Shaping a nanobody against a DUF3592 domain

The target is a DUF3592 domain-containing protein from Betaproteobacteria, and the sequence used may be a single domain of it.

Target sequence: MSAGLQRTPPRSLLFAVWLLLGAPVLYYGAESIQGARDTLDSRHWPHVTGTIVKHETRGRRYCSVPVIHYTYVVRDNAFESSARVPGVEQCFRSEVASRVANSYPPGSSVRVYYDPQSPQNAALLPGYMTRSAWEGVVFFPMFFLGWLYWGSLLLKGLRSAPKVA

Starting nanobody: QVQLVESGGGLVQAGASLRLSCAASGSIDDDGTSVNGWYRQAPGKQRELVAAIVNDNGATNYADSVKGRFTISRDRAKNMVYLQMNSLKPEDTAVYYCNFTLHSDSGFQASWGQGTQVTVSS

Here is the predicted structure of the unmutated complex.
């Protein structure tokens, strides 16, 4: 005779699972917010004229990264960087990566945007939001709200538990 | 370590020409990509790029304000970098600095000269 018993996990286990899931949600959410804030801050970065030193492509498992080396000078100090967009490396199909690298011929001048508080932190395309940055901005708020909603259901269950004695 | 010494500055009238020279001495490591450049700094302003030459292939670039008037060149045999400045204007008045940068496997290195004054009277 099959009983229609359904066993729910202990409330302490559900709460522990909820807390454990919160850590990656908060971590990746914070990383996404930080990335978007850095990108937006880079829109206001001052700029100087820099020089393209060389360009190359570096292979990755499924794509290629255009690497553009450039030099620039801020307040009597010379710097070198290879960042094209703020804080991230962009990966493309091999032929696209080559076209991107070739659009920066050695010896040509470029506008270099730099963080005035940390001039070694620079980019050629300030304010550019990569696809991964967009995915983070859209998806992690949804996960965070879902996580809060799940937590509210767990708390309602705790508060509604039958009293004994 | 590379040492740089500028020469050729002076006082000239608007429309005149000057040729700045930059003598490089010391150990020049060929294991990387290097750039020689000329920068200038007017009183109360930040140092700005005037011209640069990528030593590996001779490619050059210039600030917009000097294009067509200034020419950077290099004599590899003499380890000299030159800046030919034609049609000088009073706004070109500044201290001009020679610069050398090297990007190698051991990292980034930069050297500066002491600067040479260029004054252009109206």
């Amino acid at each position: 005779m099959s009983a229609g018993l359904q066993r729910t996990p202990p409330r302490s286990l559900l709460f522990a699972v909820w807390l454990l899931l919160g850590a990656p949600v908060l971590y990746y959410g914070a990383e996404s917010i930080q990335g978007a804030r850095d990108t937006l801050d880079s829109r206001h970065w001052p700029h100087v004229t820099g020089t393209i030193v060389k360009h190359e492509t570096r292979g990755r498992r499924y794509c290629s990264v255009p690497v553009i080396h450039y030099t620039y000078v801020v307040r009597d100090n010379a710097f070198e960087s290879s960042a094209r967009v703020p804080g991230v490396e962009q990966c493309f199909r091999s032929e696209v990566a080559s076209r991107v690298a070739n659009s920066y011929p050695p010896g040509s001048s470029v506008r270099v945007y730099y963080d005035p508080q940390s001039p070694q932190n620079a980019a050629l395309l300030p304010g550019y939001m990569t696809r991964s940055a967009w995915e983070g901005v859209v998806f992690f708020p949804m996960f965070f709200l879902g996580w809060l909603y799940w937590g509210s259901l767990l708390l309602k269950g705790l508060r509604s538990a039958p009293k004994v004695a | 370590q590379v040492q740089l010494v500028e020469s050729g500055g002076g006082l000239v009238q608007a429309g005149a020409s000057l040729r700045l020279s930059c003598a490089a001495s010391g150990s020049i490591d060929d294991d990387g990509t290097s750039v020689n450049g000329w920068y200038r700094q007017a009183p109360g302003k930040q140092r700005e790029l005037v011209a640069a030459i990528v030593n590996d292939n001779g490619a050059t670039n210039y600030a917009d304000s000097v294009k067509g008037r200034f020419t950077i060149s290099r004599d590899r045999a003499k380890n000299m970098v030159y800046l030919q400045m034609n049609s000088l204007k009073p706004e070109d008045t500044a201290v001009y600095y020679c610069n050398f940068t090297l990007h190698s496997d051991s990292g980034f290195q930069a050297s500066w000269g002491q600067g040479t004054q260029v004054t252009v009277s109206s």

The site is mostly a surface of strands, including target residues T49 to K54, T71, V73, A78 to E80 and G107 to S109, with loop residues such as D76 and P106 alongside. Numbering runs sequentially along each chain, without an antibody scheme. All structures and effects on binding described here come from computational prediction, not from measurement.

At the start, the binder's T33 and V35 in CDR1 rest on target V53, its CDR2 lies near target T51, and its CDR3 reaches target E80. Each round is compared with the template, the best design up to that point.

Round 1. S34→G + V54→I gives a predicted gain in affinity. Binder position 34, in CDR1, makes no lasting target contact as either residue. In CDR2, V54 only grazes the target, whereas the longer isoleucine packs against target V53 and G107. Binder N61 trades its hydrogen bond to the target G107 backbone for one to S109, and binder L49 leaves target T49. Better hydrophobic packing is a plausible cause, but a more flexible CDR1 could also contribute. Both changes enter the template.

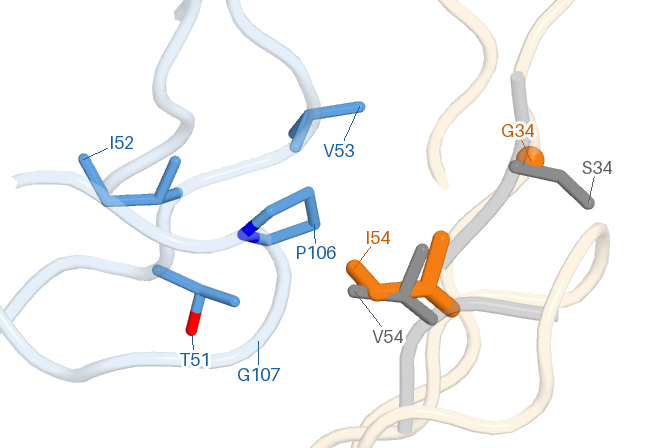
V54→I + S34→G near target T51, I52, V53, P106 and G107, with old side chains in gray, new ones in orange and target residues in blue. The close-ups each come from a single predicted structure, whose polar contacts are dashed; the text counts only contacts that most of the models share.

Round 2. With V35→T + A110→H, predicted affinity falls sharply, and no reliable binding arrangement emerges. Threonine puts a hydroxyl where binder V35 meets the nonpolar target V53, while histidine adds bulk in CDR3 where A110 just brushes target A78. Either could be responsible, and neither is kept.

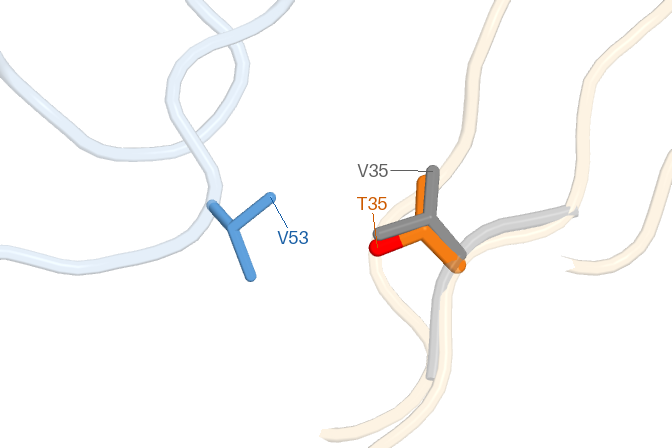
V35→T beside target V53, overlaid on the template's pose.

Round 3. N61→L makes predicted binding much weaker. In the template, this CDR2 asparagine hydrogen-bonds to target T51 and S109 and lies against G107. Leucine is similar in size but cannot make those bonds, and the variant has no dependable placement. The patch appears to need a polar partner, so N61 stays.

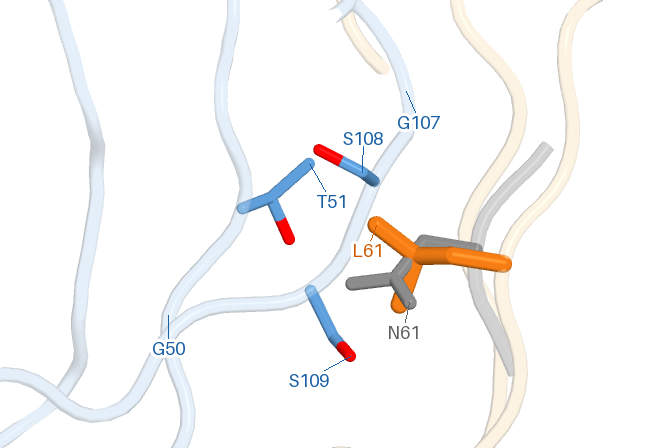
N61→L with target G50, T51 and G107 to S109.

Round 4. V35→M + I54→W is expected to hurt considerably. Both original binder residues pack on target V53, and I54 also meets target G107. The replacements remain hydrophobic but are larger, and the complex becomes uncertain. Crowding is a reasonable guess, though it cannot be assigned to either change. The template stands.

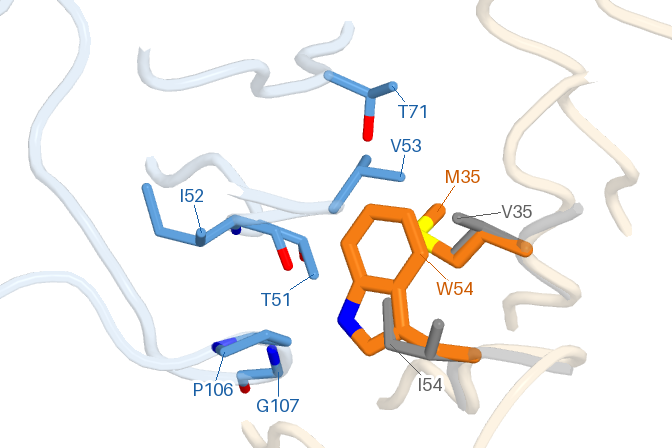
I54→W + V35→M overlaid on the template's pose, near target T51 to V53, T71, P106 and G107.

Round 5. For N61→K, predicted affinity decreases steeply, with no trustworthy pose. Lysine can donate hydrogen bonds, but its long, charged side chain probably cannot reproduce the amide's close fit to target T51 and S109. Polarity alone seems insufficient, and the change is dropped.

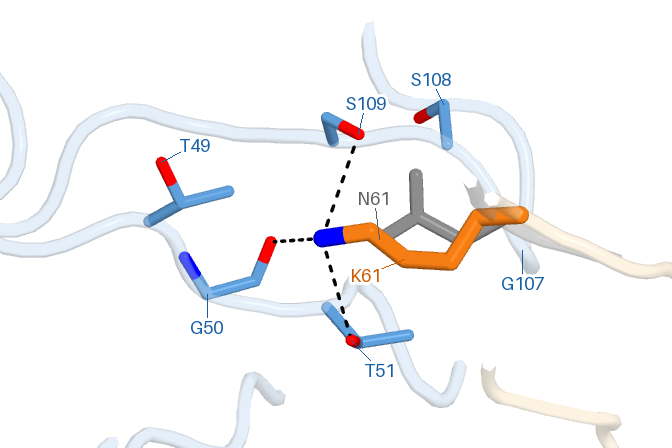
N61→K with target T49 to T51 and G107 to S109.

Round 6. I54→V + H103→W lowers predicted affinity. In CDR3, H103 packs on target H69 and E80 and hydrogen-bonds to E80. Tryptophan, which also has a ring NH, keeps these interactions and reaches target K54. Meanwhile valine at binder position 54 holds target G107 but exchanges V53 for P106. The loss could come from the shorter side chain or the bigger ring; either way, added contacts do not guarantee a predicted gain. I54 and H103 remain.

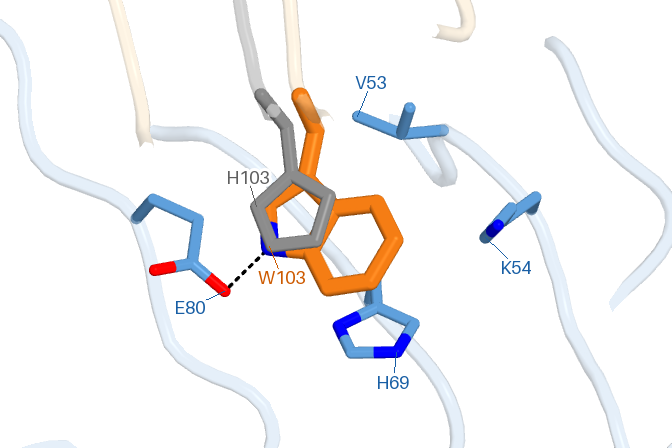
H103→W among target V53, K54, H69 and E80.

Round 7. F108→G brings a large predicted loss. The CDR3 phenylalanine lies across target A78, F79 and E80. Glycine removes that packing surface and loosens the loop, which may explain why the nanobody no longer settles convincingly on the target. The template keeps F108.

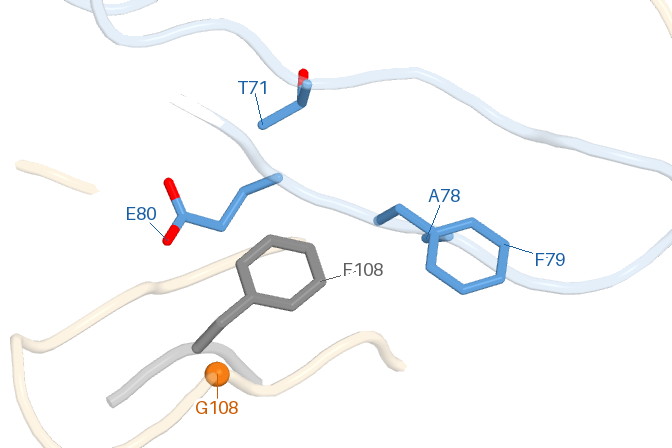
F108→G overlaid on the template's pose, with target T71 and A78 to E80.

Round 8. Predicted binding is weaker with F108→L, although the complex still has a defined pose. Leucine packs on target A78 and F79 but no longer reaches E80. Binder H103 picks up target V53 and T71, without making up the difference. A hydrophobic side chain seems to do part of the job, with the broad aromatic ring doing it more fully. Leucine is not adopted.

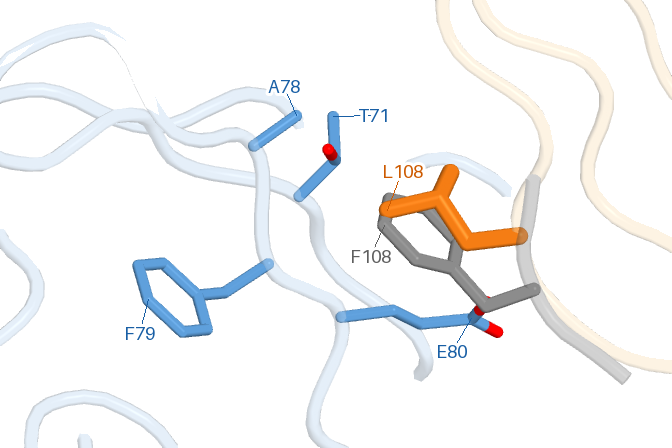
F108→L against target T71 and A78 to E80.

Round 9. Under N61→D, predicted affinity drops a long way, and the binder's position becomes unreliable. Aspartate has nearly the shape of asparagine, but it is negatively charged and cannot donate a side-chain hydrogen bond. Together with leucine and lysine, it suggests that target T51 and S109 suit a compact, neutral group that can both donate and accept. N61 is retained.

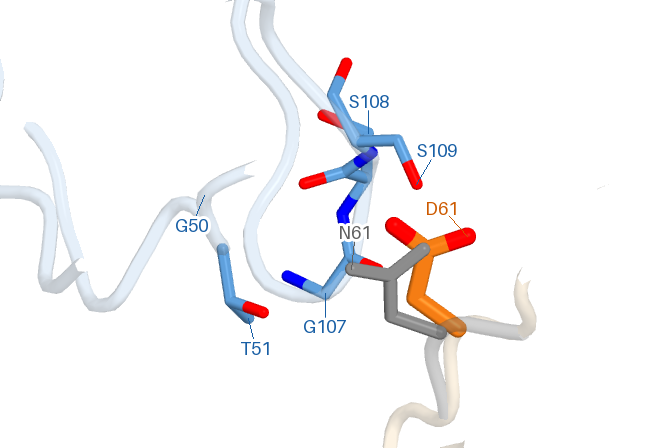
N61→D overlaid on the template's pose, with target G50, T51 and G107 to S109.

Round 10. T101→L is expected to hurt badly, leaving no credible complex. Binder T101, in CDR3, has only glancing contact with target T71 and A78, so lost contacts do not explain the result. Leucine may not fit the space, or may alter the loop's shape. The template is unchanged.

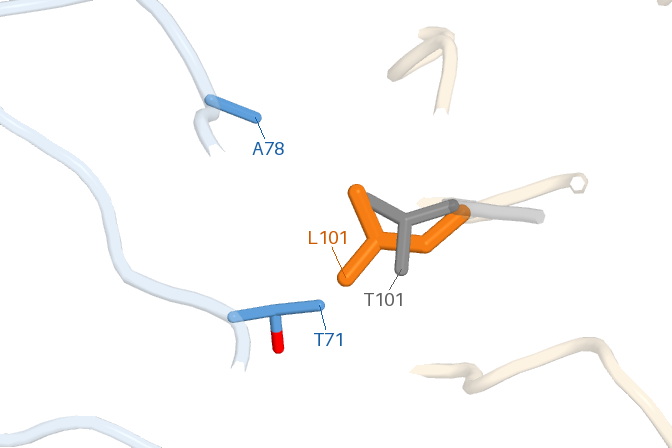
T101→L overlaid on the template's pose, near target T71 and A78.

Round 11. F108→R causes a steep fall in predicted affinity. Arginine might in principle pair with target E80, but no well-supported pose is found. A flexible, charged chain is probably a poor substitute for the ring packed on target A78 and F79, and it is not carried forward.

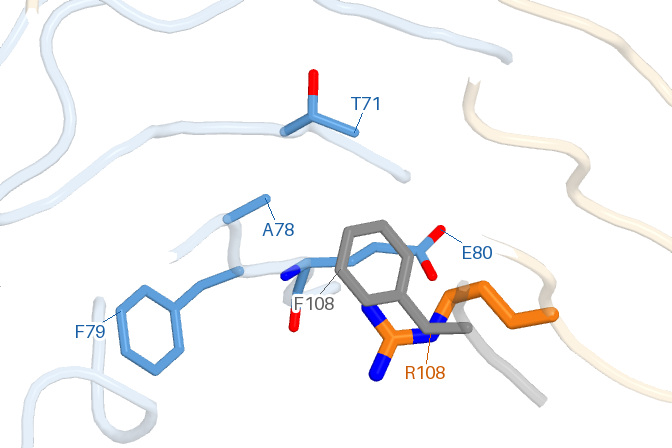
F108→R with target T71 and A78 to E80.

Round 12. With F108→K, predicted binding is far weaker, and the docking is again unresolved. Lysine's methylene groups apparently cannot replace the phenylalanine packing on target A78 to E80. Neither positive side chain turns the nearby glutamate to advantage, so F108 stays.

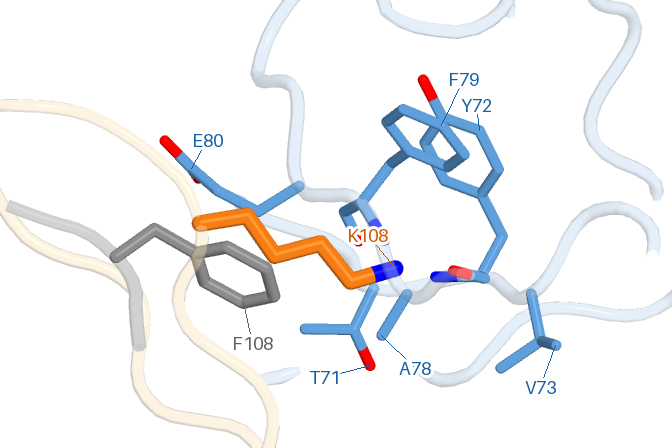
F108→K overlaid on the template's pose, with target T71 to V73 and A78 to E80.

Round 13. A52→L + F108→R produces a major predicted loss, with no stable placement. Binder A52, in CDR2, lies only lightly against target T51, and leucine adds bulk there. Since F108→R alone already disrupts the modelled complex, this shows only that leucine does not rescue it. Both changes are discarded.

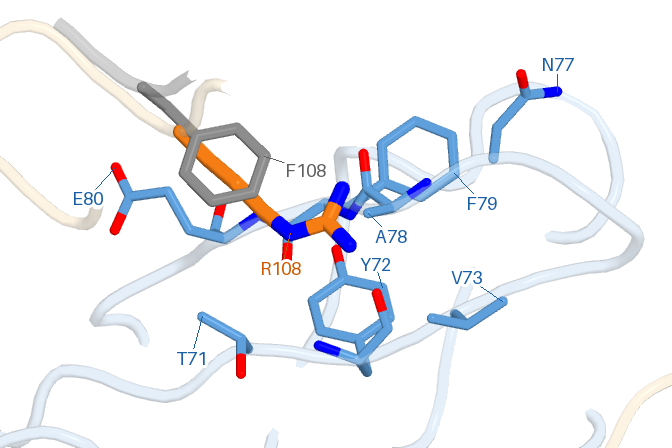
F108→R overlaid on the template's pose, with target T71 to V73 and N77 to E80.

Round 14. T33→V increases predicted affinity. This CDR1 residue packs on target V53 both before and after. Valine keeps the branched shape of threonine while replacing its hydroxyl with a methyl group, which likely suits the nonpolar neighbor better. Binder H103 also gains packing on target V53 and T71. V33 joins G34 and I54 in the template.

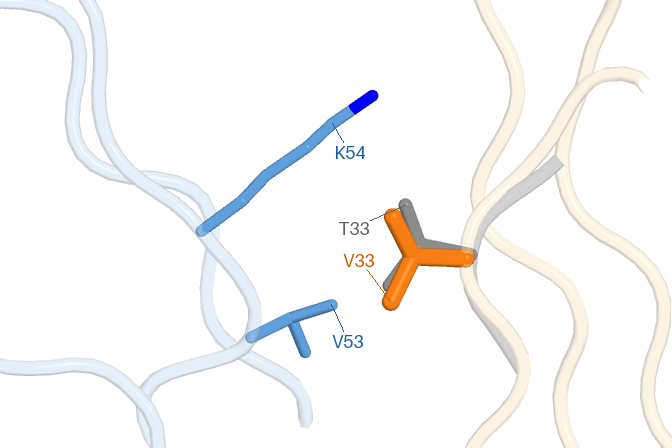
T33→V beside target V53 and K54.

Round 15. Predicted affinity decreases greatly with N61→Y + F108→I, and no convincing interface forms. In the current template, N61 hydrogen-bonds to the target G50 backbone as well as to T51 and S109. Tyrosine is probably too large for that arrangement, and isoleucine lacks the ring that covers target A78 to E80. Their separate effects are unknown, and neither is kept.

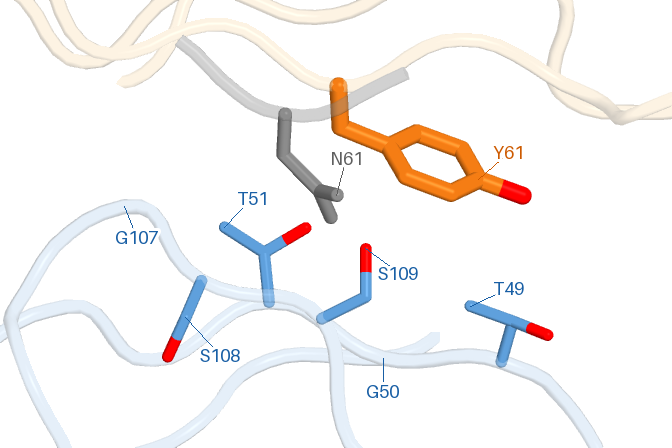
N61→Y with target T49 to T51 and G107 to S109.

Round 16. I54→V + N61→D is expected to hurt severely, and the binding mode is left in doubt. Valine shortens the side chain resting on target G107, while aspartate removes the amide bonded to target G50, T51 and S109. N61→D alone was similarly damaging on the earlier template, so it may be sufficient here. The template stands.

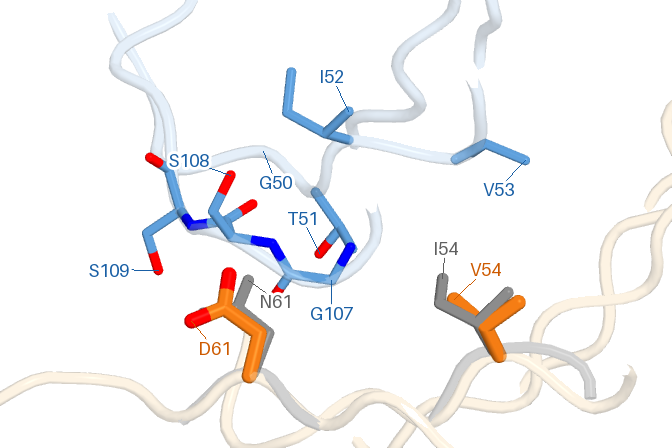
N61→D + I54→V overlaid on the template's pose, with target G50 to V53 and G107 to S109.

The best design overall is that of round 14, carrying T33→V + S34→G + V54→I. Its predicted binding is much stronger than that of the starting nanobody, although confidence in the modelled interface is only moderate.

Final nanobody: QVQLVESGGGLVQAGASLRLSCAASGSIDDDGVGVNGWYRQAPGKQRELVAAIINDNGATNYADSVKGRFTISRDRAKNMVYLQMNSLKPEDTAVYYCNFTLHSDSGFQASWGQGTQVTVSS

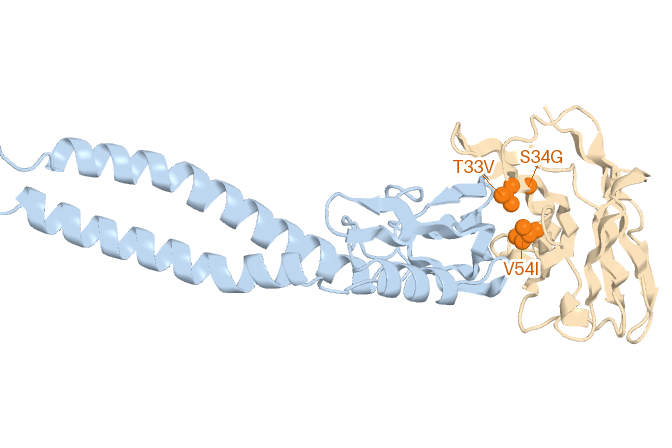
The whole final complex, with the target in pale blue, the binder in pale orange and side chains that differ from the start as orange spheres.

For this target, the predictions favor a neutral amide at binder position 61, bonding to target G50, T51 and S109, and phenylalanine at binder position 108, covering target A78 to E80. They favor compact hydrophobic residues nearby: valines at binder positions 33 and 35 on target V53, and isoleucine at 54 on target G107, though only V33 among these is tested in isolation. Binder H103 supplies a hydrogen bond to target E80. In the framework, Y39 and W112 pack on target V73 and R47 forms a salt bridge with target D76, but these positions are never varied. The predictions argue against charged or purely hydrophobic replacements at binder position 61, smaller or positively charged residues at 108, leucine at 101, and enlarging 35 and 54 together.